Binder design for a halobacterial output domain-containing protein from Dyella

Target sequence (possibly one domain of the protein): MDTPTGPVTLLPSASSAPDAVSPATGGDEAVIRQVGAVIRRHQLTSLADTCLDYLVDNADGATVNVDVHEKHDTVCGGDPETSPRLFSFKLDRASGQLTTDALDLADGDFQPIQ

Starting binder: GPIIISKKEIDELVEELEKALSISIDAFYSKLEEIRKKRPRKARILMWYLKKNNKFLFTLALEYIRKSSF

Backbone model:
């Protein structure tokens, strides 16, 4: 059972996710919270927050990269064998500037977004 | 709620699959099935990642999934 909203997601005192939690990578939750707020504020997708999943590349460097994926299941729709990327975000660590390709999907250029 | 998977976590899953494959194709399939059963949402993102970045492993994984999905 792999639903993000069911009571099962709270089972063994783990509070964050139904899948196993990776070792702490620092800041991933904060970045995802920021990205989620931006997605909702700008209505970048009609998918509910519970139908989005995130891949975060928080390795060394100047930027944090976030790929936003569709969760597919009977509630969220789509092919249950896939989880396609919708769009991505880049967070500049020094300035805090966020850019995304969600505003220019035809060309895929990253543009500032607040 | 939504899940968060890190690139480090993806890299670790790929390494586990490569190590299993170095033993045998059956070990690879067993590890893949373990990941799919225990971490299904992360497994789907892993498949997307493999399709983009490791076509060899993607092809092996897809063949297993097609056979086991029926």
């Amino acid at each position: 059972m792999d639903t993000p909203t069911g009571p099962v997601t709270l089972l063994p005192s783990a509070s964050s996710a139904p899948d196993a939690v990776s070792p702490a990578t620092g800041g991933d939750e904060a970045v995802i919270r920021q990205v989620g707020a931006v997605i909702r504020r700008h209505q970048l997708t009609s998918l509910a927050d519970t139908c989005l999943d995130y891949l975060v590349d928080n390795a060394d460097g100047a930027t944090v990269n976030v790929d936003v994926h569709e969760k597919h299941d009977t509630v969220c729709g789509g092919d249950p064998e896939t989880s396609p990327r919708l769009f991505s975000f880049k967070l500049d660590r020094a300035s805090g500037q966020l850019t995304t390709d969600a505003l220019d999907l035809a060309d895929g250029d990253f543009q500032p977004i607040q | 709620g939504p899940i968060i998977i890190s690139k480090k976590e993806i890299d670790e899953l790929v390494e586990e699959l490569e190590k299993a494959l170095s033993i045998s194709i059956d070990a690879f399939y067993s590890k893949l099935e373990e990941i799919r059963k225990k971490r299904p949402r992360k497994a789907r993102i892993l498949m997307w990642y493999l399709k983009k970045n490791n076509k060899f492993l993607f092809t092996l994984a897809l063949e297993y999934i097609r056979k086991s999905s029926f």

Every structure and binding outcome here is computed, with nothing measured experimentally.

Round 1. Problem: True or false: relative to the reference (the best design so far, initially the starting binder), the mutation E12S is predicted to favor binding. Solution: True. Position 12 lies in the binder's first helix, where neither glutamate nor serine steadily touches the target, so contacts do not explain the gain. E12S is carried forward.

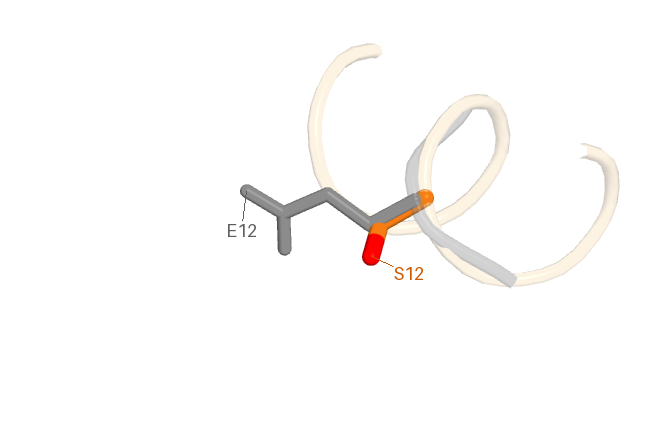
E12S, with the old side chain in gray and the new in orange; target residues, blue in these close-ups, are too distant to appear here. Dashes in these pictures mark polar contacts in a single prediction; only those that persist from model to model count as bonds in the text.

Round 2. Problem: Is E34L worth making in the binder? Solution: Probably not; binding is predicted to fall. This second-helix position has no lasting target contact before or after. Trading a charge for a hydrophobic group might affect the binder itself, but the interface offers no explanation. The reference keeps E34.

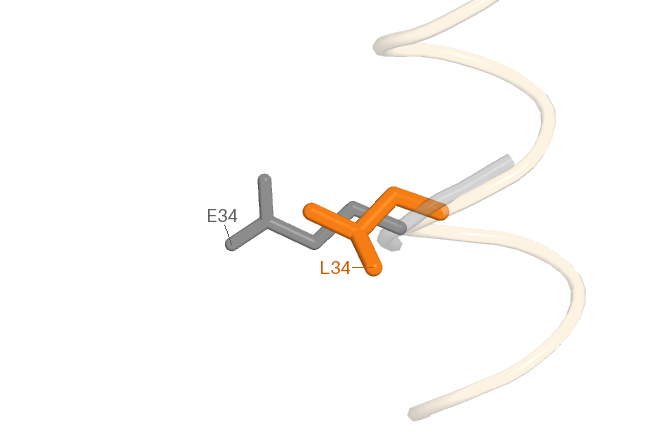
E34L, with no target residue near enough to draw.

Round 3. Problem: Consider R44W. Is it expected to raise, lower or preserve binding? Solution: It lowers predicted binding sharply. From the binder's third helix, R44 hydrogen-bonds to the backbone of target P80, lies against E81 and T82, and forms a salt bridge with E81. With tryptophan, no reliable bound structure emerges. A bulky, uncharged ring probably suits this acidic loop poorly. R44 stays.

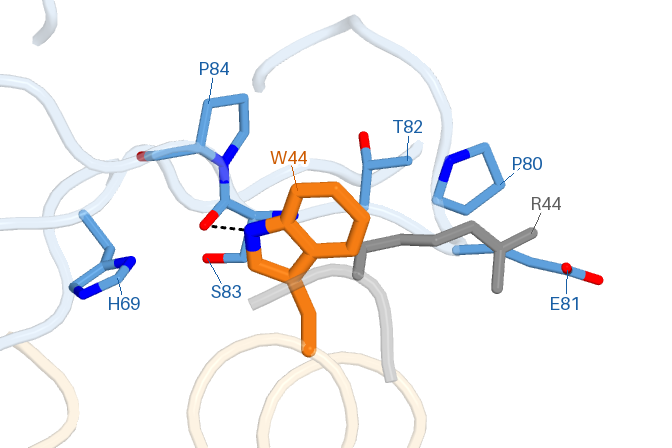
R44W beside target H69 and the loop from P80 to P84.

Round 4. Problem: How does I4M+I5M change predicted affinity? Solution: It probably lowers it. Both positions lie in the binder's strand. I4 rests on target E29 and I32, whereas M4 touches D28, I32 and V56. M5 keeps the backbone hydrogen bonds to target Y54 and V56 and the contact with L55, which binder I10 now also meets. Flexible methionines may brace the strand less well than beta-branched isoleucines, though neither mutation can be blamed individually. Both are dropped.

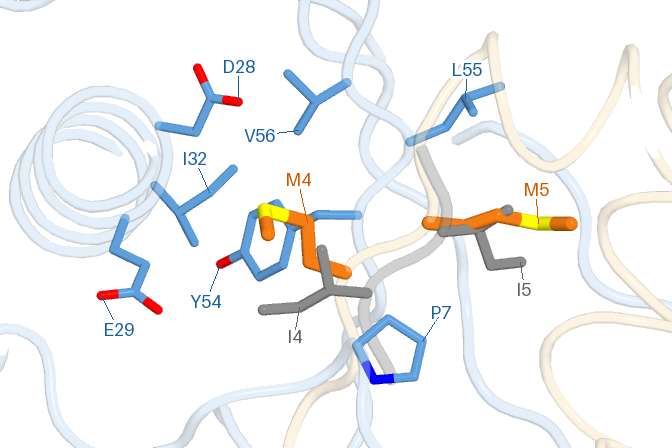
I4M+I5M among target D28, E29, I32, Y54, L55 and V56.

Round 5. Problem: True or false: compared with the reference, I5V should favor binding in the model. Solution: True. Like isoleucine, valine pairs through its backbone with target Y54 and V56 and sits against L55. The unchanged contacts leave the gain unexplained, although a smaller side chain that still favors a strand may fit more comfortably. I5V joins the reference.

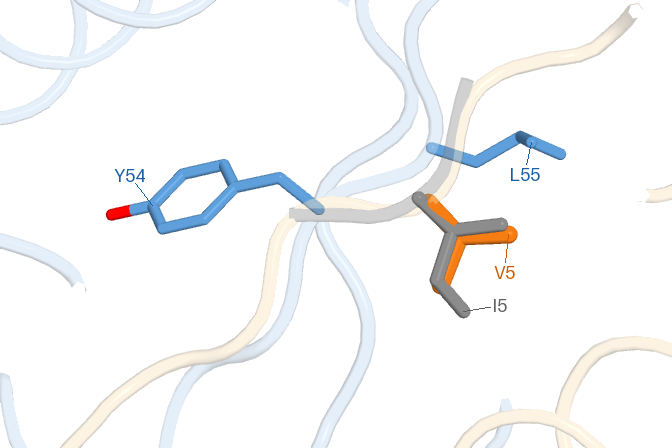
I5V next to target Y54 and L55.

Round 6. Problem: Is S6R+K38N worth adopting? Solution: Probably, yes; a gain in binding is predicted. S6, in the binder's strand, only grazes target L55 and V56, while R6 forms a salt bridge with target D28. Position 38, in the second helix, makes no stable target contact either way. The new charge pair is the likelier cause, but the mutations are not tested separately. Both are carried forward.

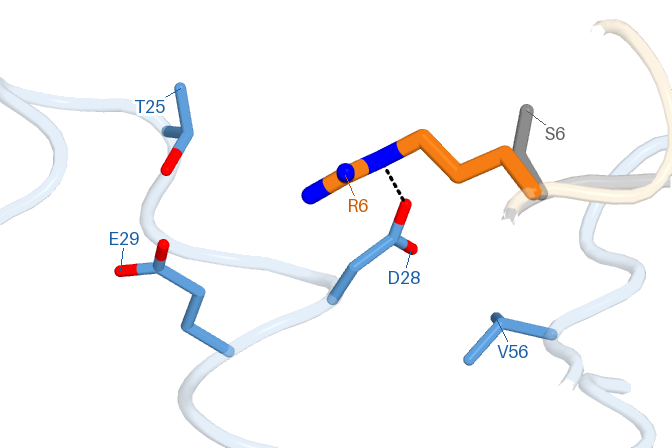
S6R near target T25, D28, E29 and V56.

Round 7. Problem: Consider R41K. Does modelled binding rise, fall or hold? Solution: It falls steeply. R41, in the third helix, forms a salt bridge with target D53 and leans on K71 despite their like charges. Lysine loses the bridge and the packing but remains near K71's positive charge. Binder I45 also loses target L55 and H69, and a new backbone hydrogen bond from binder G1 to target K71 does not compensate. Arginine's reach and broad charged tip seem to matter, so R41 stays.

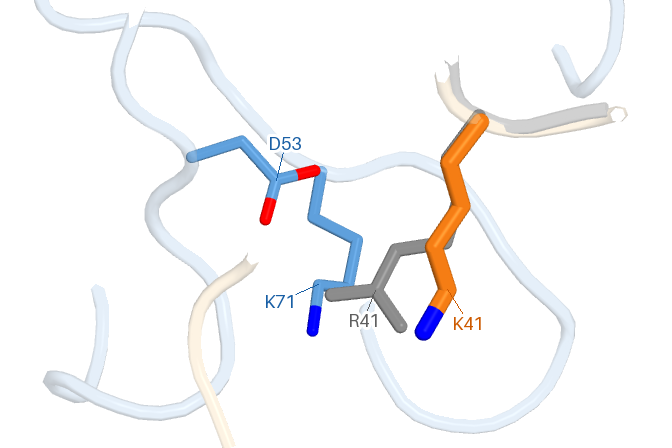
R41K with target D53 and K71.

Round 8. Problem: What does K7A do to computed affinity? Solution: It probably lowers it greatly. At the start of the first helix, both residues make a backbone hydrogen bond with target V56 and touch D57, and binder I4 even gains contact with V56. These contacts do not account for the drop. Lysine's positive charge may complement acidic D57, although no salt bridge is seen. K7 is retained.

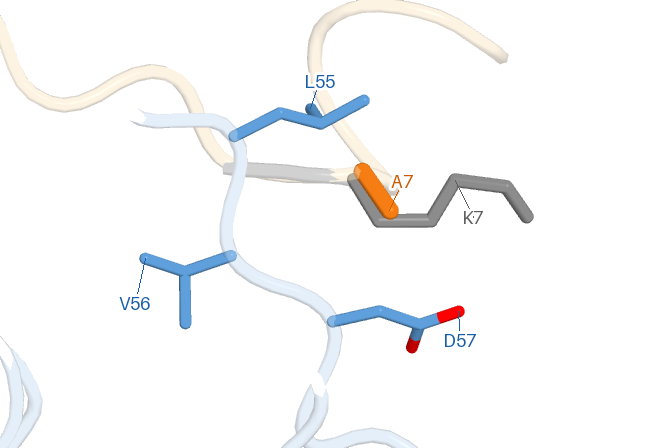
K7A alongside target L55, V56 and D57.

Round 9. Problem: True or false: E34L+S69N is predicted to bind better than the reference. Solution: False; predicted binding is about the same. Neither position 34 nor position 69, in the binder's fourth helix, holds a target contact before or after. E34L alone was unfavorable earlier, but the reference has since changed, so S69N cannot be credited with a rescue. Neither is kept.

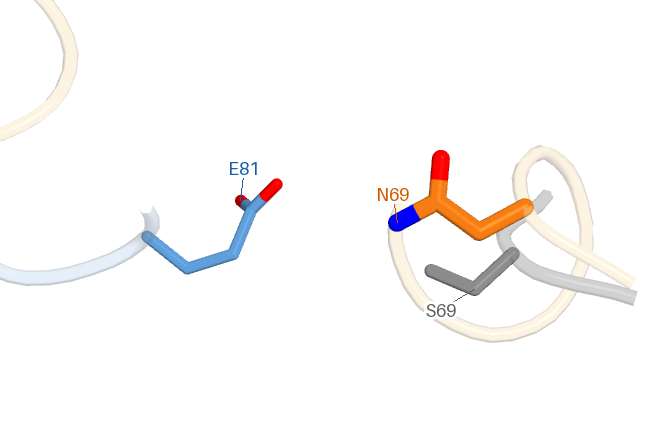
S69N with target E81.

Round 10. Problem: Would W48R be worthwhile? Solution: Probably not; binding is predicted to fall drastically. W48, in the third helix, lies against target H69 and R85, and the arginine variant cannot be placed on the target with confidence. It likely misses the broad aromatic surface, and its charge may repel R85. The reference keeps W48.

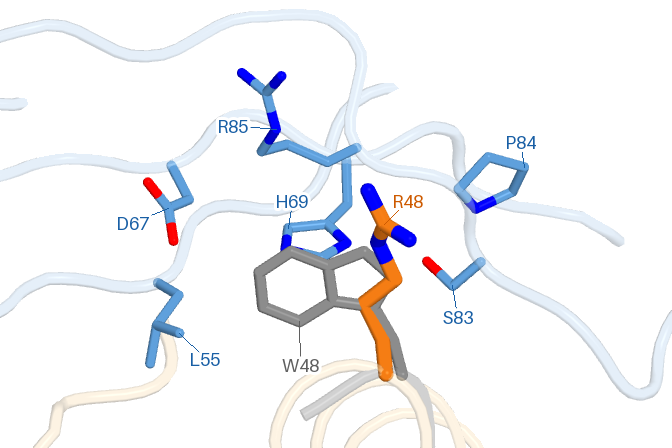
W48R near target L55, D67, H69 and R85.

Round 11. Problem: Consider I10V+R44Q. Should it raise, lower or preserve predicted binding? Solution: It lowers it. First-helix position 10 just brushes target L55 with either side chain. Q44 keeps the hydrogen bond to target P80 and the T82 contact, adds hydrogen bonds to the H72 and S83 backbones, and nestles against H72, P80 and S83, but leaves E81. The binder shifts: its I4 meets target V56 and its I65 meets E81, while its I45 loses H69. The added contacts may not repay the lost positive charge, though I10V could also contribute. Both are discarded.

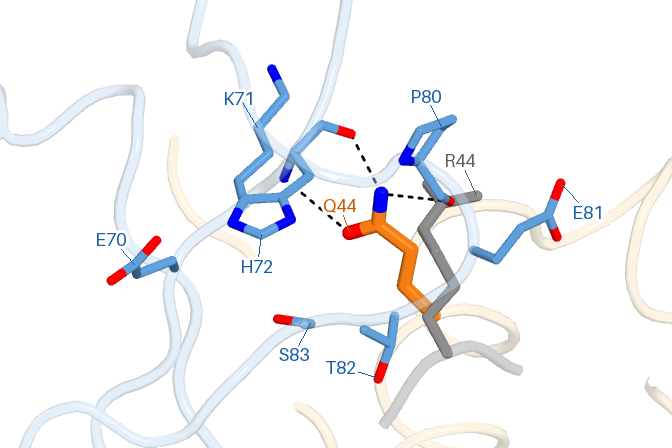
R44Q among target H72, P80, E81, T82 and S83.

Round 12. Problem: How is R44K expected to change affinity? Solution: It probably leaves it unchanged. Lysine reproduces arginine's hydrogen bond to the target P80 backbone and its contacts with E81 and T82. Together with the tryptophan and glutamine variants, this suggests that the loop prefers a long, flexible, positive side chain. With no gain, R44 remains.

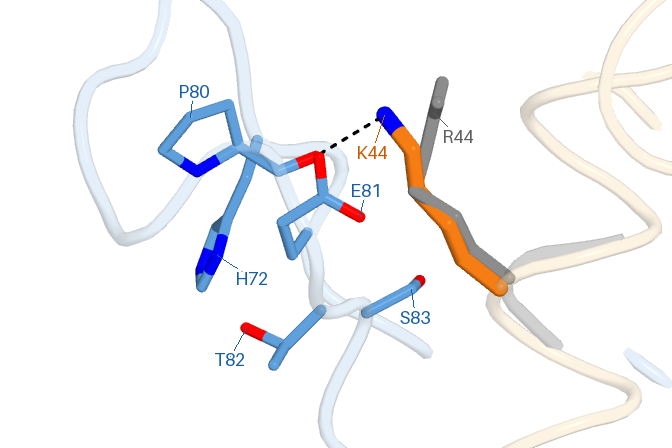
R44K beside target P80, E81 and T82.

Round 13. Problem: True or false: the model favors I3L+L13M over the reference. Solution: False; predicted binding is essentially unaffected. In the binder's strand, L3 keeps isoleucine's backbone hydrogen bonds to target D53 and Y54 and still rests against D53. Position 13, in the first helix, has no persistent target contact as either residue. Bonds made by the backbone plausibly tolerate such a conservative swap. The reference stands.

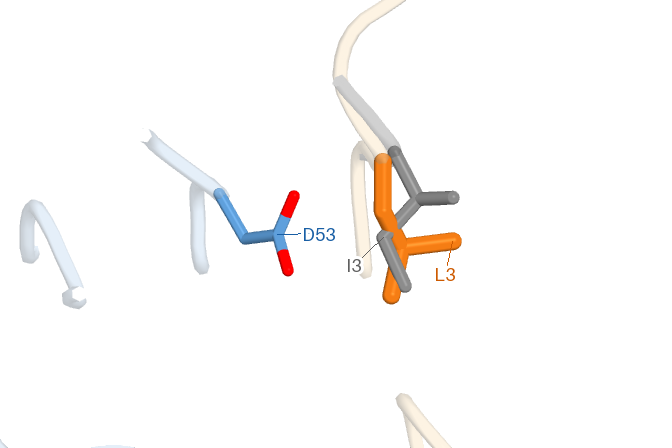
I3L next to target D53.

Round 14. Problem: Is I45Q worth a place in the binder? Solution: Probably not; a large loss of binding is predicted. I45, in the third helix, fits against target L55 and H69, and glutamine yields no trustworthy complex. A polar amide is probably a poor substitute on this largely nonpolar patch. I45 stays.

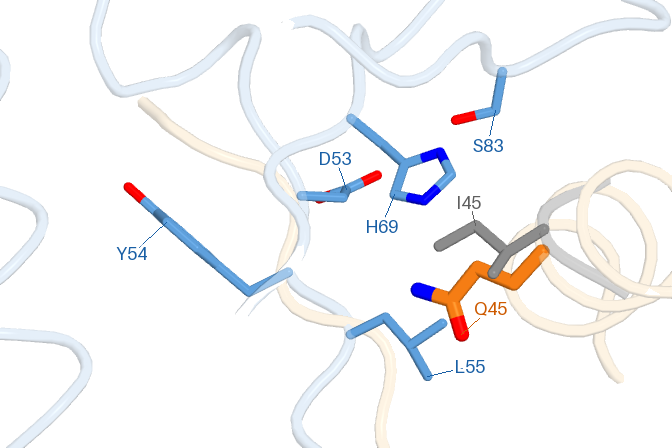
I45Q laid onto the earlier design's pose, near target L55 and H69.

Round 15. Problem: Consider K7N. Does it strengthen, weaken or preserve computed binding? Solution: It weakens it severely. K7 bonds to the target V56 backbone and lies against D57, whereas asparagine leaves the binder's placement uncertain. Both alanine and asparagine are short and neutral, which suggests that lysine's length, charge or both are needed. K7 stays.

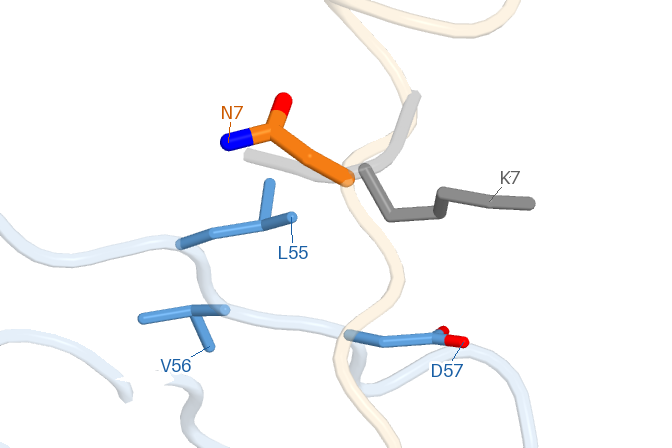
K7N laid onto the earlier design's pose, beside target L55, V56 and D57.

Round 16. Problem: How does R41Q+I45Q alter predicted affinity? Solution: It probably lowers it sharply. In the reference, R41 pairs with target D53 and I45 covers L55 and H69; the double mutant has no dependable binding mode. Glutamine cannot form the salt bridge, but I45Q alone is already as disruptive, so the share of R41Q is unknown. Neither is adopted.

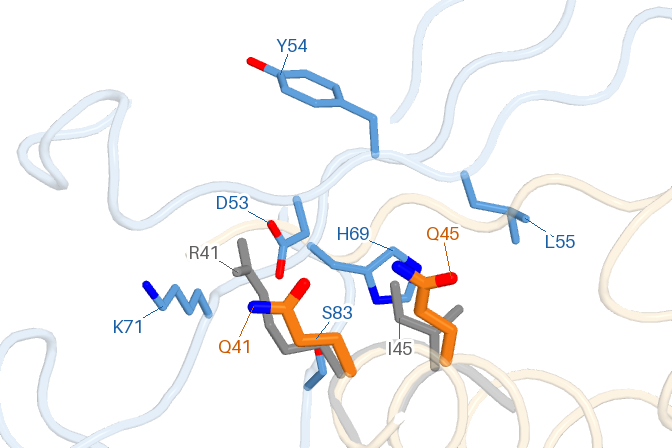
R41Q+I45Q laid onto the earlier design's pose, near target D53, L55, H69 and K71.

The best design overall is the reference from round 6, carrying I5V+S6R+E12S+K38N. It is predicted to bind far better than the starting binder, with a confidently modelled interface.

Final binder: GPIIVRKKEIDSLVEELEKALSISIDAFYSKLEEIRKNRPRKARILMWYLKKNNKFLFTLALEYIRKSSF

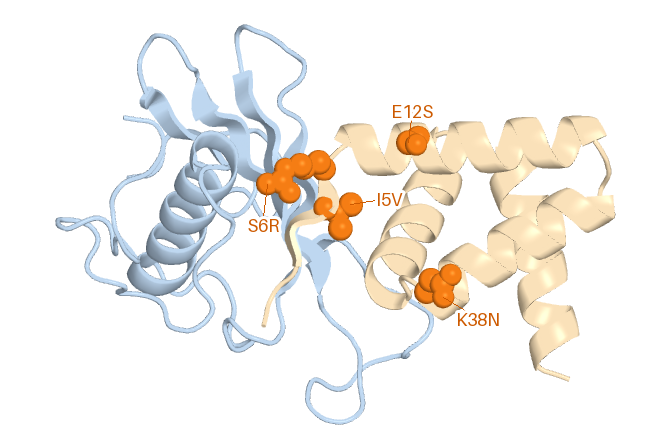
The whole final complex, with the target in pale blue, the binder in pale orange and the side chains that differ from the start as orange spheres.

The predictions favor a binder that pairs its backbone, at positions 3, 5 and 7, with the target strand from D53 to V56. Along this stretch they favor isoleucine or leucine at 3, isoleucine at 4 against target E29 and I32, compact valine at 5 against L55, probably arginine at 6 for D28, and lysine at 7 beside D57. Binder P2 on target Y54 and the salt bridge from binder R36 to target E81 also contribute contacts, but are untested.

On the third helix, the predictions favor arginine at 41 for target D53, arginine or lysine at 44 for the P80 to T82 loop, hydrophobic isoleucine at 45 on L55 and H69, and aromatic tryptophan at 48 against H69 and R85. They disfavor paired methionines at 4 and 5, short neutral residues at 7, lysine at 41, tryptophan and possibly glutamine at 44, glutamine at 45 and arginine at 48. Away from the interface, they prefer serine to glutamate at 12 and give no support to leucine at 34, for reasons the contacts do not reveal.